# Nanobody recognition of an alpha/beta fold hydrolase

The target is an alpha/beta fold hydrolase from Eubacteriales, possibly a single domain of it: MYKGYAIKNSMEINYIDNQILDSQKIPLVICPGLSEECTDYESIIKTLSDRRCVALSFRGRGNSSNADDGYTLEKHIEDIELVANDLRLNKFCLMGYSRGVSYALGYAISNLNKIRGLIVGEYPAEHKNMNKGWAKEQMDVYNRHDLSVSITYDVLKNIEIDSKYKDFSTDLNKVKCPTLILKGEKEDTLLSKCDISKYINNLGSKSIRIEKFSNSGHDIMTSELFQMILSIKNFLNYIDSTNL

The starting nanobody, numbered sequentially along its chain, is: EVQLVESGGGLVQPGGSLRLSCAASGRTSGIYYEAWFRQAPGQEREFVAGIEVSSGAPLYADSVRGRFTNSRDNSKNTLYLQMNSLRAEDTAVYYCAAFLPGRFGGRSLRLSDLYWGQGTLVTVSS

The predicted pose of the binder on its target:
């Protein structure tokens, strides 16, 4: 597992890369959730050993730089672009999980010619803003559950301040690539029936798969990891077969 | 804590078969995934096969699909790998791994957070 940095000015964006460079199969780029970092995807990347897989750590997470120029949706999209350009990835599949879906959607809508497939992990077609006090509440949750996360209070506070709501449903018709939606079925899922309907009705894609995970809520990776990986592999193999 | 002990490695000719076992002991009730990884000399450790403990749902690396079968006896807390049609490139040390809730408060999907056995050597040679 190669650990690298994509650098622009003072920003260093850390990523992990399995460096499967001799594969003709479509590469995968993974956008982690709010408090996650690239190493949280090591087991997933190790099981996807037939193609190049990359996961990044967004600004302020893991070994990536803290930003002095903001934590907006647009700045997170720039992090994806920085990694893709550093690795010279011109055609790939993009996956987001949880809040990482917001960043992945924003990137995909602005880079339609590069995205051959889209994987949506447990998040609606939107970028959510945060209420005042959210950063403190989130840090209290991490502390109360004894969770070891790299994200600091200062980064959470900047995300709270800089996050402005965006509804992607009006731009989804531009996304024409095959799309896989990963949905947990338990009470803490972040994808309602209405959210699924918004994806189905607004995506310009002719191929939309919805995989439902009956033993999972929001965190499919903890409860049904191998079933999720199988769904992802099957989707990626489908894209390989149609990319000829 | 969880302890994993692999067995069943050995020398076998190409086309032959071996069955590996991984016995889990200790606090095994928290294991939700188990997997086989292997490491050839000079190579990184690679995924071979995995299983979800509760459902028995398997996952296989492409290099072993159709040749290897992963199974688990839940009453014995023992993971098995049936390896058929063995090839020279299957020569490696085979490790068992267990996925538990993170003992340091994190998700146990980082390779360093998994519980590992000591490994068992499989040599495929004529």
């Amino acid at each position: 597992m190669y650990k690298g940095y994509a650098i622009k000015n003072s920003m260093e964006i850390n990523y992990i890369d399995n460096q499967i460079l001799d594969s003709q199969k479509i590469p995968l780029v993974i956008c982690p959730g709010l408090s996650e970092e690239c190493t949280d995807y090591e087991s997933i990347i190790k099981t996807l050993s037939d193609r190049r897989c990359v996961a990044l750590s967004f600004r302020g997470r893991g070994n990536s730089s803290n930003a002095d120029d903001g934590y907006t949706l647009e700045k997170h999209i720039e992090d994806i672009e920085l990694v893709a350009n550093d690795l010279r990835l011109n055609k790939f599949c993009l996956m987001g999980y949880s809040r990482g879906v917001s960043y992945a959607l924003g990137y995909a809508i602005s880079n339609l010619n590069k995205i051959r497939g889209l994987i949506v992990g447990e998040y609606p077609a939107e970028h959510k803003n945060m209420n005042k006090g959210w950063a403190k509440e989130q840090m209290d949750v991490y502390n109360r559950h004894d969770l070891s996360v790299s994200i600091t209070y200062d980064v959470l506070k900047n995300i709270e301040i800089d996050s402005k709501y965006k509804d992607f449903s009006t731009d989804l018709n531009k996304v024409k690539c095959p799309t896989l939606i990963l949905k947990g079925e338990k009470e803490d899922t972040l994808l309602s029936k209405c959210d699924i309907s918004k994806y189905i009705n607004n995506l310009g894609s002719k191929s939309i798969r919805i995989e439902k995970f009956s033993n999972s809520g929001h965190d499919i990776m903890t409860s049904e990891l191998f079933q999720m990986i199988l769904s992802i592999k099957n989707f990626l193999n489908y894209i390989d077969s149609t990319n000829l | 804590e969880v302890q994993l002990v692999e067995s069943g490695g050995g020398l076998v000719q190409p086309g032959g078969s071996l069955r590996l076992s991984c016995a889990a002991s200790g606090r095994t009730s928290g294991i939700y995934y188990e997997a086989w990884f292997r490491q050839a000399p000079g190579q990184e450790r690679e995924f071979v096969a995995g299983i979800e403990v509760s459902s028995g749902a398997p996952l296989y690396a492409d290099s072993v699909r159709g040749r290897f079968t992963n199974s688990r006896d839940n009453s014995k807390n023992t993971l098995y790998l049936q390896m058929n049609s063995l090839r020279a490139e299957d020569t490696a040390v085979y490790y068992c791994a267990a996925f538990l809730p993170g003992r340091f408060g994190g998700r146990s999907l980082r390779l360093s957070d998994l519980y590992w056995g000591q490994g068992t050597l499989v040599t495929v040679s004529s």

Nothing here was measured in a laboratory; every structure and every effect is a computed prediction.

## CDR2 and the surface around the target's Q227

The first variant combines E52Y in CDR2 with R110H in CDR3. E52 grazes the target's S223, E224, F226 and Q227, while R110 lies against T39 and forms salt bridges with E37 and D40. The pair is predicted to destabilize the complex greatly, and no reliable pose emerges. Mostly neutral histidine may be a poor partner for two carboxylates, but the tyrosine could also be responsible.

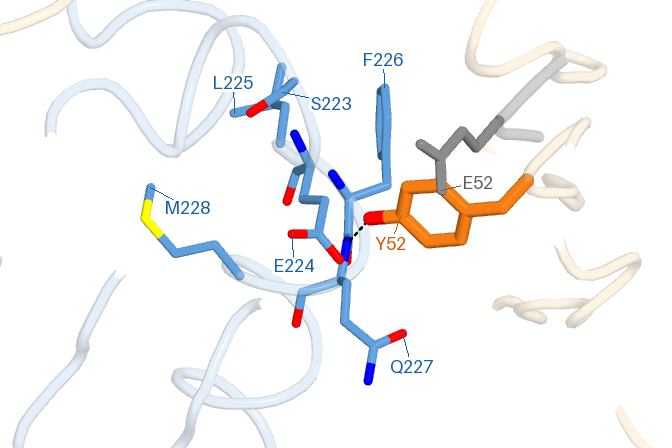
E52Y near the target's S223 to M228, with the old side chain gray, the new one orange and target residues blue. Here and below, any dashes link polar atoms that lie close in one sampled model; the discussion ignores those that don't recur across predictions.

A57T changes a CDR2 alanine that only brushes the target's Q227. The calculation favors it, and it enters the parent sequence. Threonine rests against Q227 and hydrogen-bonds to it, while the binder's R110 gains a hydrogen bond to T39. The larger side chain probably closes a gap that alanine leaves.

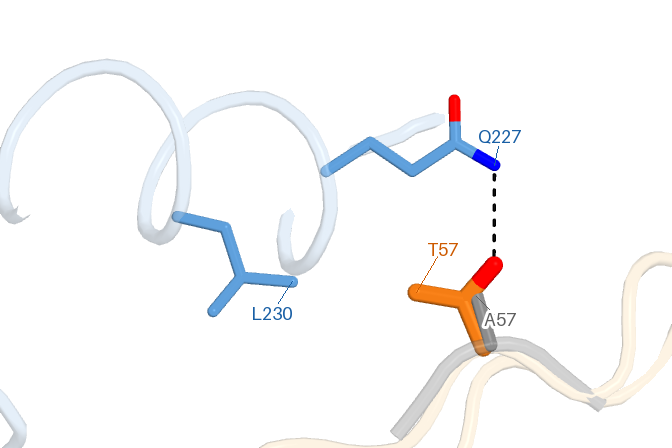
A57T with the target's Q227 and L230.

## The binder's loops across the target's acidic patch and helices

Y32E and R107S come together. In CDR1, Y32 lies against the target's T222 and S223; in CDR3, R107 pairs with E36 and touches M221. This variant is strongly disfavored. E32 meets the target's E224 and hydrogen-bonds to the F226 backbone, while S107 hardly reaches its old partners. Added negative charge beside E224 is one plausible cost.

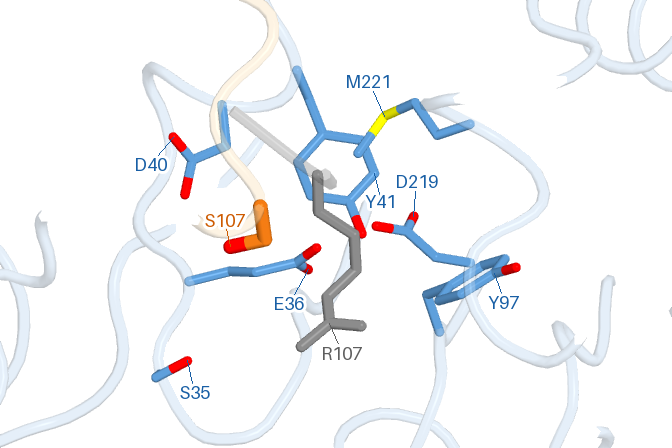
R107S near the target's E36, D219 and M221.

Y33F, L59I and L109M alter one residue in each CDR. Y33 hydrogen-bonds to the target backbone from S223 to L225 and touches L225 and F226. L59 contacts T47, F226, I229 and L230, and L109 lies against I44, M221 and L225 while its backbone bonds to S43. A large destabilization is predicted, with no dependable pose. Although each change is conservative, together they may spoil a close hydrophobic fit.

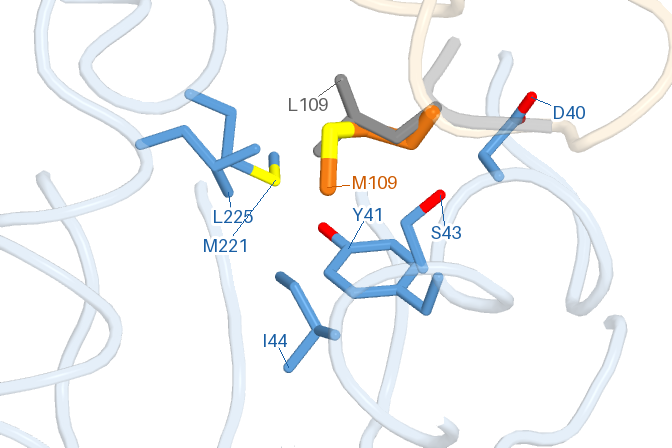
L109M near the target's S43, I44, M221 and L225.

The next variant carries G50F in CDR2 with F104Y and G106H in CDR3. G50 skims the target's F226, F104 leans on H145, and G106 skims D219 and T222. The calculation disfavors the combination. F50 now touches T47 and F226, Y104 adds L147, and H106 contacts E36, D40 and M221, hydrogen-bonding to the first. However, the binder's T57 loses Q227 and its L59 loses T47, suggesting that the added bulk displaces existing contacts.

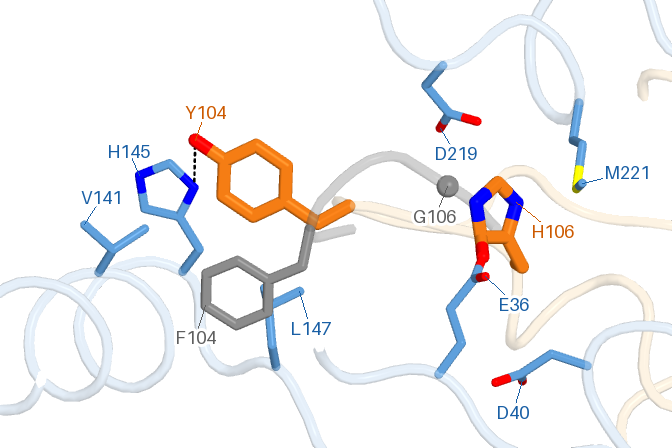
F104Y and G106H near the target's E36, D40, H145, L147 and M221.

F104L, R107Q and S108W all fall in CDR3, where the old residues respectively touch the target's H145, engage E36 and M221, and graze D40. They are predicted to destabilize the complex severely, leaving its arrangement uncertain. Tryptophan may be too large beside D40, though its effect is not isolated.

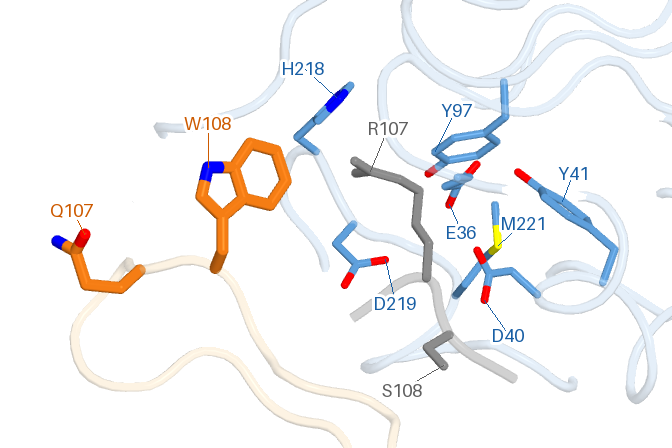
R107Q and S108W, overlaid on the earlier pose, near the target's E36, D40 and D219.

Y32N, G102R and R110Y follow. Y32 contacts the target's T222 and S223, G102 has no lasting partner, and R110 bonds to E37, T39 and D40. The variant is heavily disfavored and cannot be placed with confidence. As with R110H, losing the positive charge facing two acids is a likely contributor.

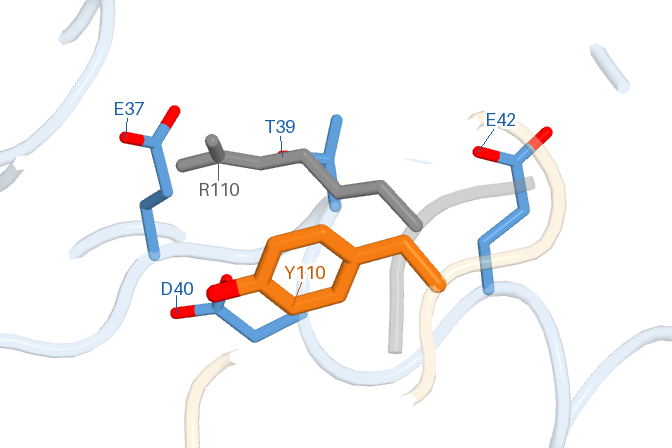
R110Y near the target's E37, T39, D40 and E42.

## The target's M221 to Q227 segment

Y33I, made alone, replaces the CDR1 tyrosine that bonds to the target's S223 to L225 backbone and touches L225 and F226. It is predicted to stabilize the complex greatly and joins the parent sequence. Isoleucine keeps both hydrophobic contacts and gives up the hydrogen bonds. The binder's F47, F99 and L111 gain contacts with F226, S43 and E42 respectively, so a smaller residue here may let the surrounding surface settle closer.

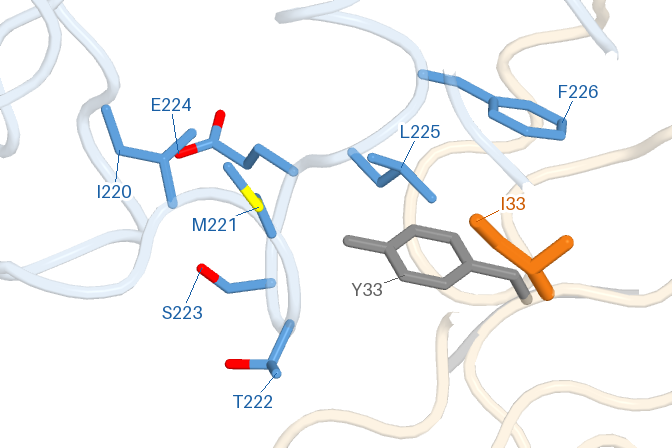
Y33I with the target's I220 to F226.

E52S is paired with R107P. By now the binder's E52 lies against the target's E224 and F226 and hydrogen-bonds to Q227 and the L225 backbone, while R107 pairs with E36. The calculation strongly disfavors this variant. S52 keeps only the Q227 bond, and P107 touches T222. New contacts appear elsewhere, but the binder's Y32 loses T222 and I33 loses L225 and F226. Serine may be too short to hold this segment in place.

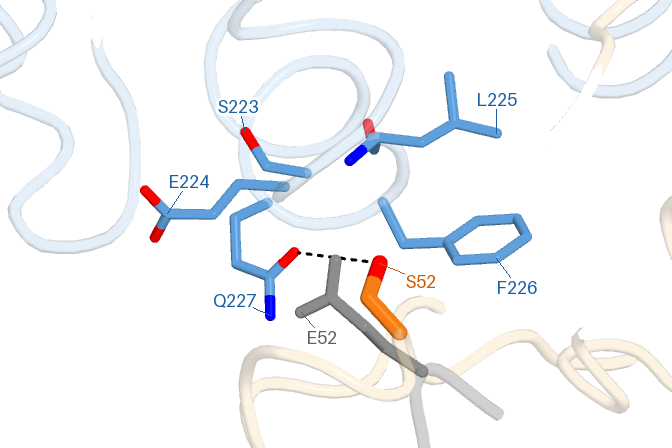
E52S with the target's S223 to Q227.

I33H, P58T and F104T span the three CDRs. I33 rests on the target's L225 and F226, P58 grazes F226 and L230, and F104 grazes L147 and S148. Together they are predicted to stabilize the complex, and all are carried forward. H33 covers S223 to F226 and bonds to the L225 backbone, while T58 and T104 make little or no contact. The binder's E52 gains a bond to the Q227 backbone, F99 reaches F226, and S108 bonds to D40. Histidine plausibly combines compactness with hydrogen bonding, although the credit cannot be divided.

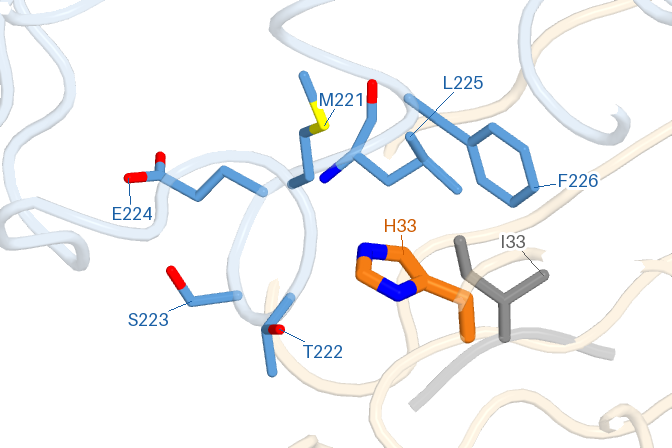
I33H with the target's M221 to F226.

## CDR3 and the neighboring loops

T104M, L109F and S112D change CDR3. T104 has no steady partner, L109 sits against the target's I44, M221 and L225, and S112 brushes E42. The result is a large predicted destabilization. F109 keeps the backbone bonds to S43 but loses I44, and neither M104 nor D112 holds a contact. The binder's F37 and F47 also leave K46. The ring may fit poorly, or the target's E42 may repel the aspartate.

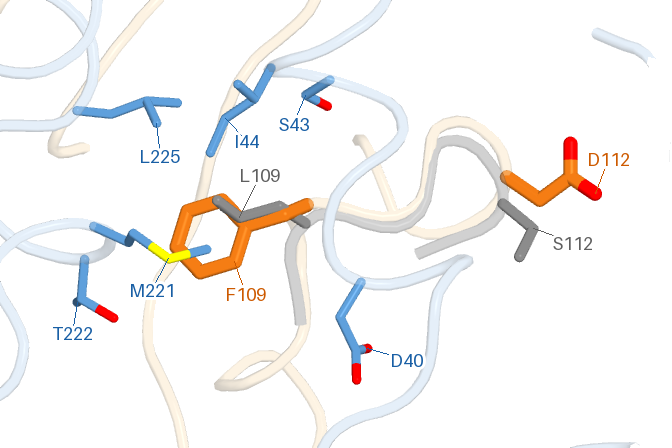
L109F and S112D, with the target's D40, S43, I44, M221 and L225.

Y32F in CDR1 accompanies L114V in CDR3. Y32 touches the target's T222 and S223, and L114 just reaches S43. The calculation disfavors them by a wide margin. F32 retains only T222, V114 still grazes S43, and the binder's F37 and F47 again lose K46. These modest local differences do not readily explain so large an effect.

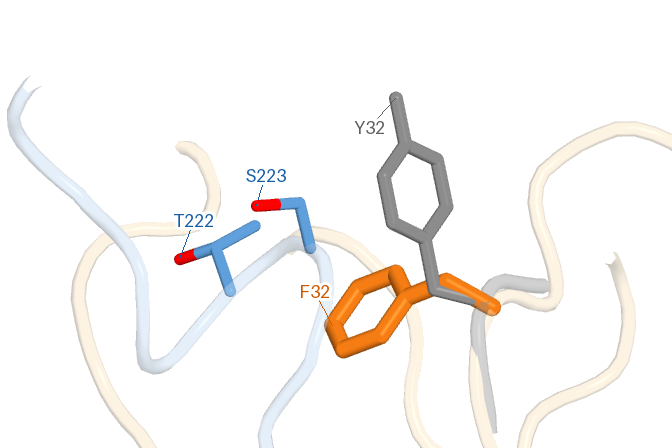
Y32F with the target's T222 and S223.

T57I, R103P and R107P are tried together. T57 bonds to the target's Q227, R103 has no steady partner, and R107 forms salt bridges with E36 and D219. Predicted stability is essentially unchanged, so the parent sequence stays. I57 still touches Q227, to which the binder's E52 gains a bond, and the prolines only skim H145 and E36. The salt bridges of R107 thus appear dispensable, which casts more suspicion on E52S in the earlier pairing.

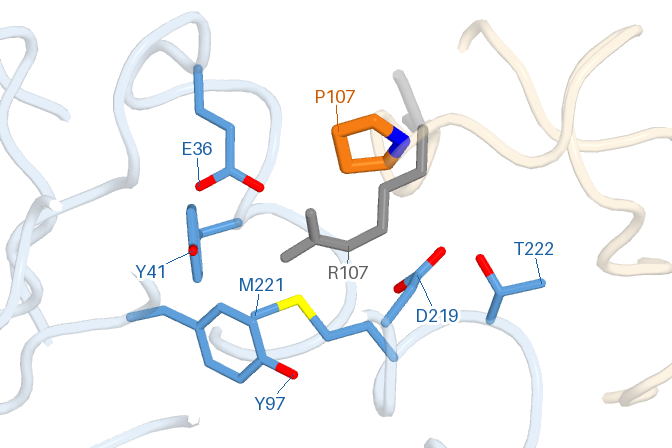
R107P near the target's E36, D219 and T222.

G106H, now alone, replaces a CDR3 glycine that grazes the target's L147. The calculation is indifferent, and glycine is retained. Histidine merely brushes S35, E36 and L147, apparently finding room but no firm partner.

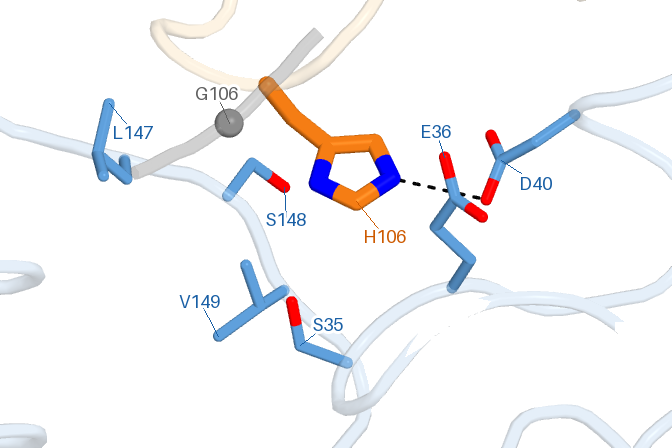
G106H near the target's S35, E36 and L147.

G102S changes another CDR3 glycine, one without steady target contact. It is neither favored nor disfavored, and is not kept. Serine also finds no partner, while the binder's H33 trades its backbone bond from L225 to T222. This position probably lies outside the interface proper.

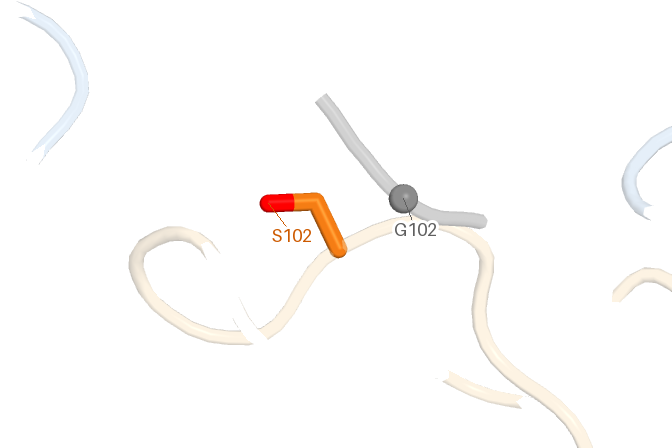
G102S, with no target residue close enough to be drawn.

T104G and R107L both shorten CDR3 side chains. T104 has no lasting contact, whereas R107 pairs with the target's E36 and D219. The calculation favors this variant, which becomes the parent sequence. G104 skims H145 to L147, L107 rests on T222, and the binder's H33 now bonds to the M221 and T222 backbone in place of L225. Leucine's nonpolar contact or glycine's flexibility may help the loop settle.

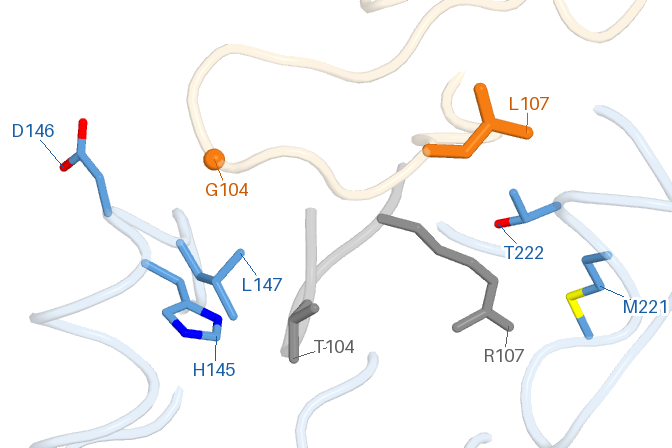
R107L and T104G near the target's H145 to L147, M221 and T222, with the old binder overlaid on the new pose.

Y32L in CDR1 is combined with R103P and L109G in CDR3. Y32 touches the target's T222, R103 now pairs with D146, and L109 contacts S43, I44, M221 and L225. The complex is predicted to be much less stable. L32 keeps T222 and P103 loses the salt bridge. G109 abandons all its former partners, bonding instead to D219 and T222. Removing the leucine probably releases an anchor of the loop, though the other changes may contribute.

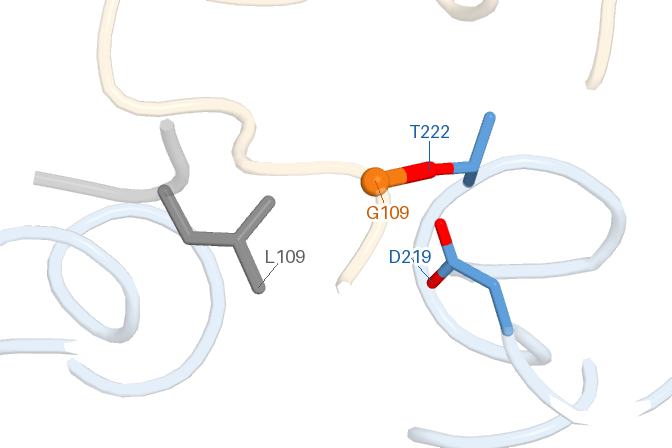
L109G near the target's D219 and T222, with the old binder overlaid on the new pose.

## The assembled interface

The best design carries Y33H, A57T, P58T, F104G and R107L, and is strongly favored over the start, with a confidently predicted interface: EVQLVESGGGLVQPGGSLRLSCAASGRTSGIYHEAWFRQAPGQEREFVAGIEVSSGTTLYADSVRGRFTNSRDNSKNTLYLQMNSLRAEDTAVYYCAAFLPGRGGGLSLRLSDLYWGQGTLVTVSS

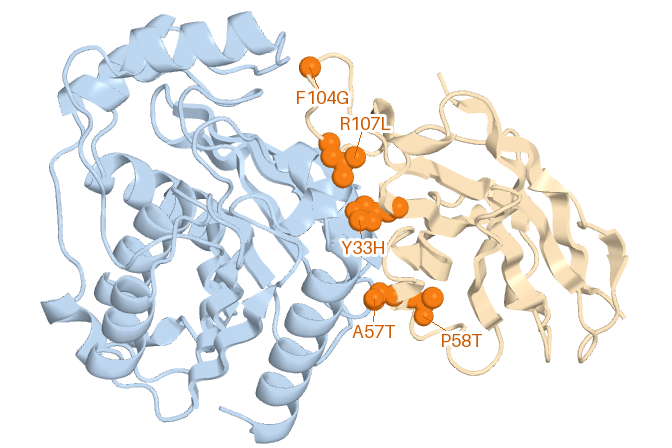
The final complex, with the target pale blue, the binder pale orange and side chains that differ from the start as orange spheres.

The predictions favor a binder that closely covers the target's M221 to L230 stretch and the neighboring helix around S43. Position 33 gives the clearest lesson: isoleucine is much preferred to tyrosine against the target's L225 and F226, and histidine suits the best combination while also bonding to the backbone. In CDR2, the favored designs have glutamate at 52 for backbone hydrogen bonds, threonine at 57 against the target's Q227, and leucine at 59 on the hydrophobic patch. Framework F37 and F47 rest on the target's K46.

In CDR3, the predictions favor keeping L109 against the target's I44, M221 and L225, and R110 facing E37 and D40. Position 107 needs no charge and accepts leucine, while 102 and 106 gain nothing from the single changes tried. Every variant replacing the binder's Y32, E52, L109 or R110 is strongly disfavored, although always alongside other changes. Those replacements are best avoided, as is added bulk that wins new contacts at the expense of established ones.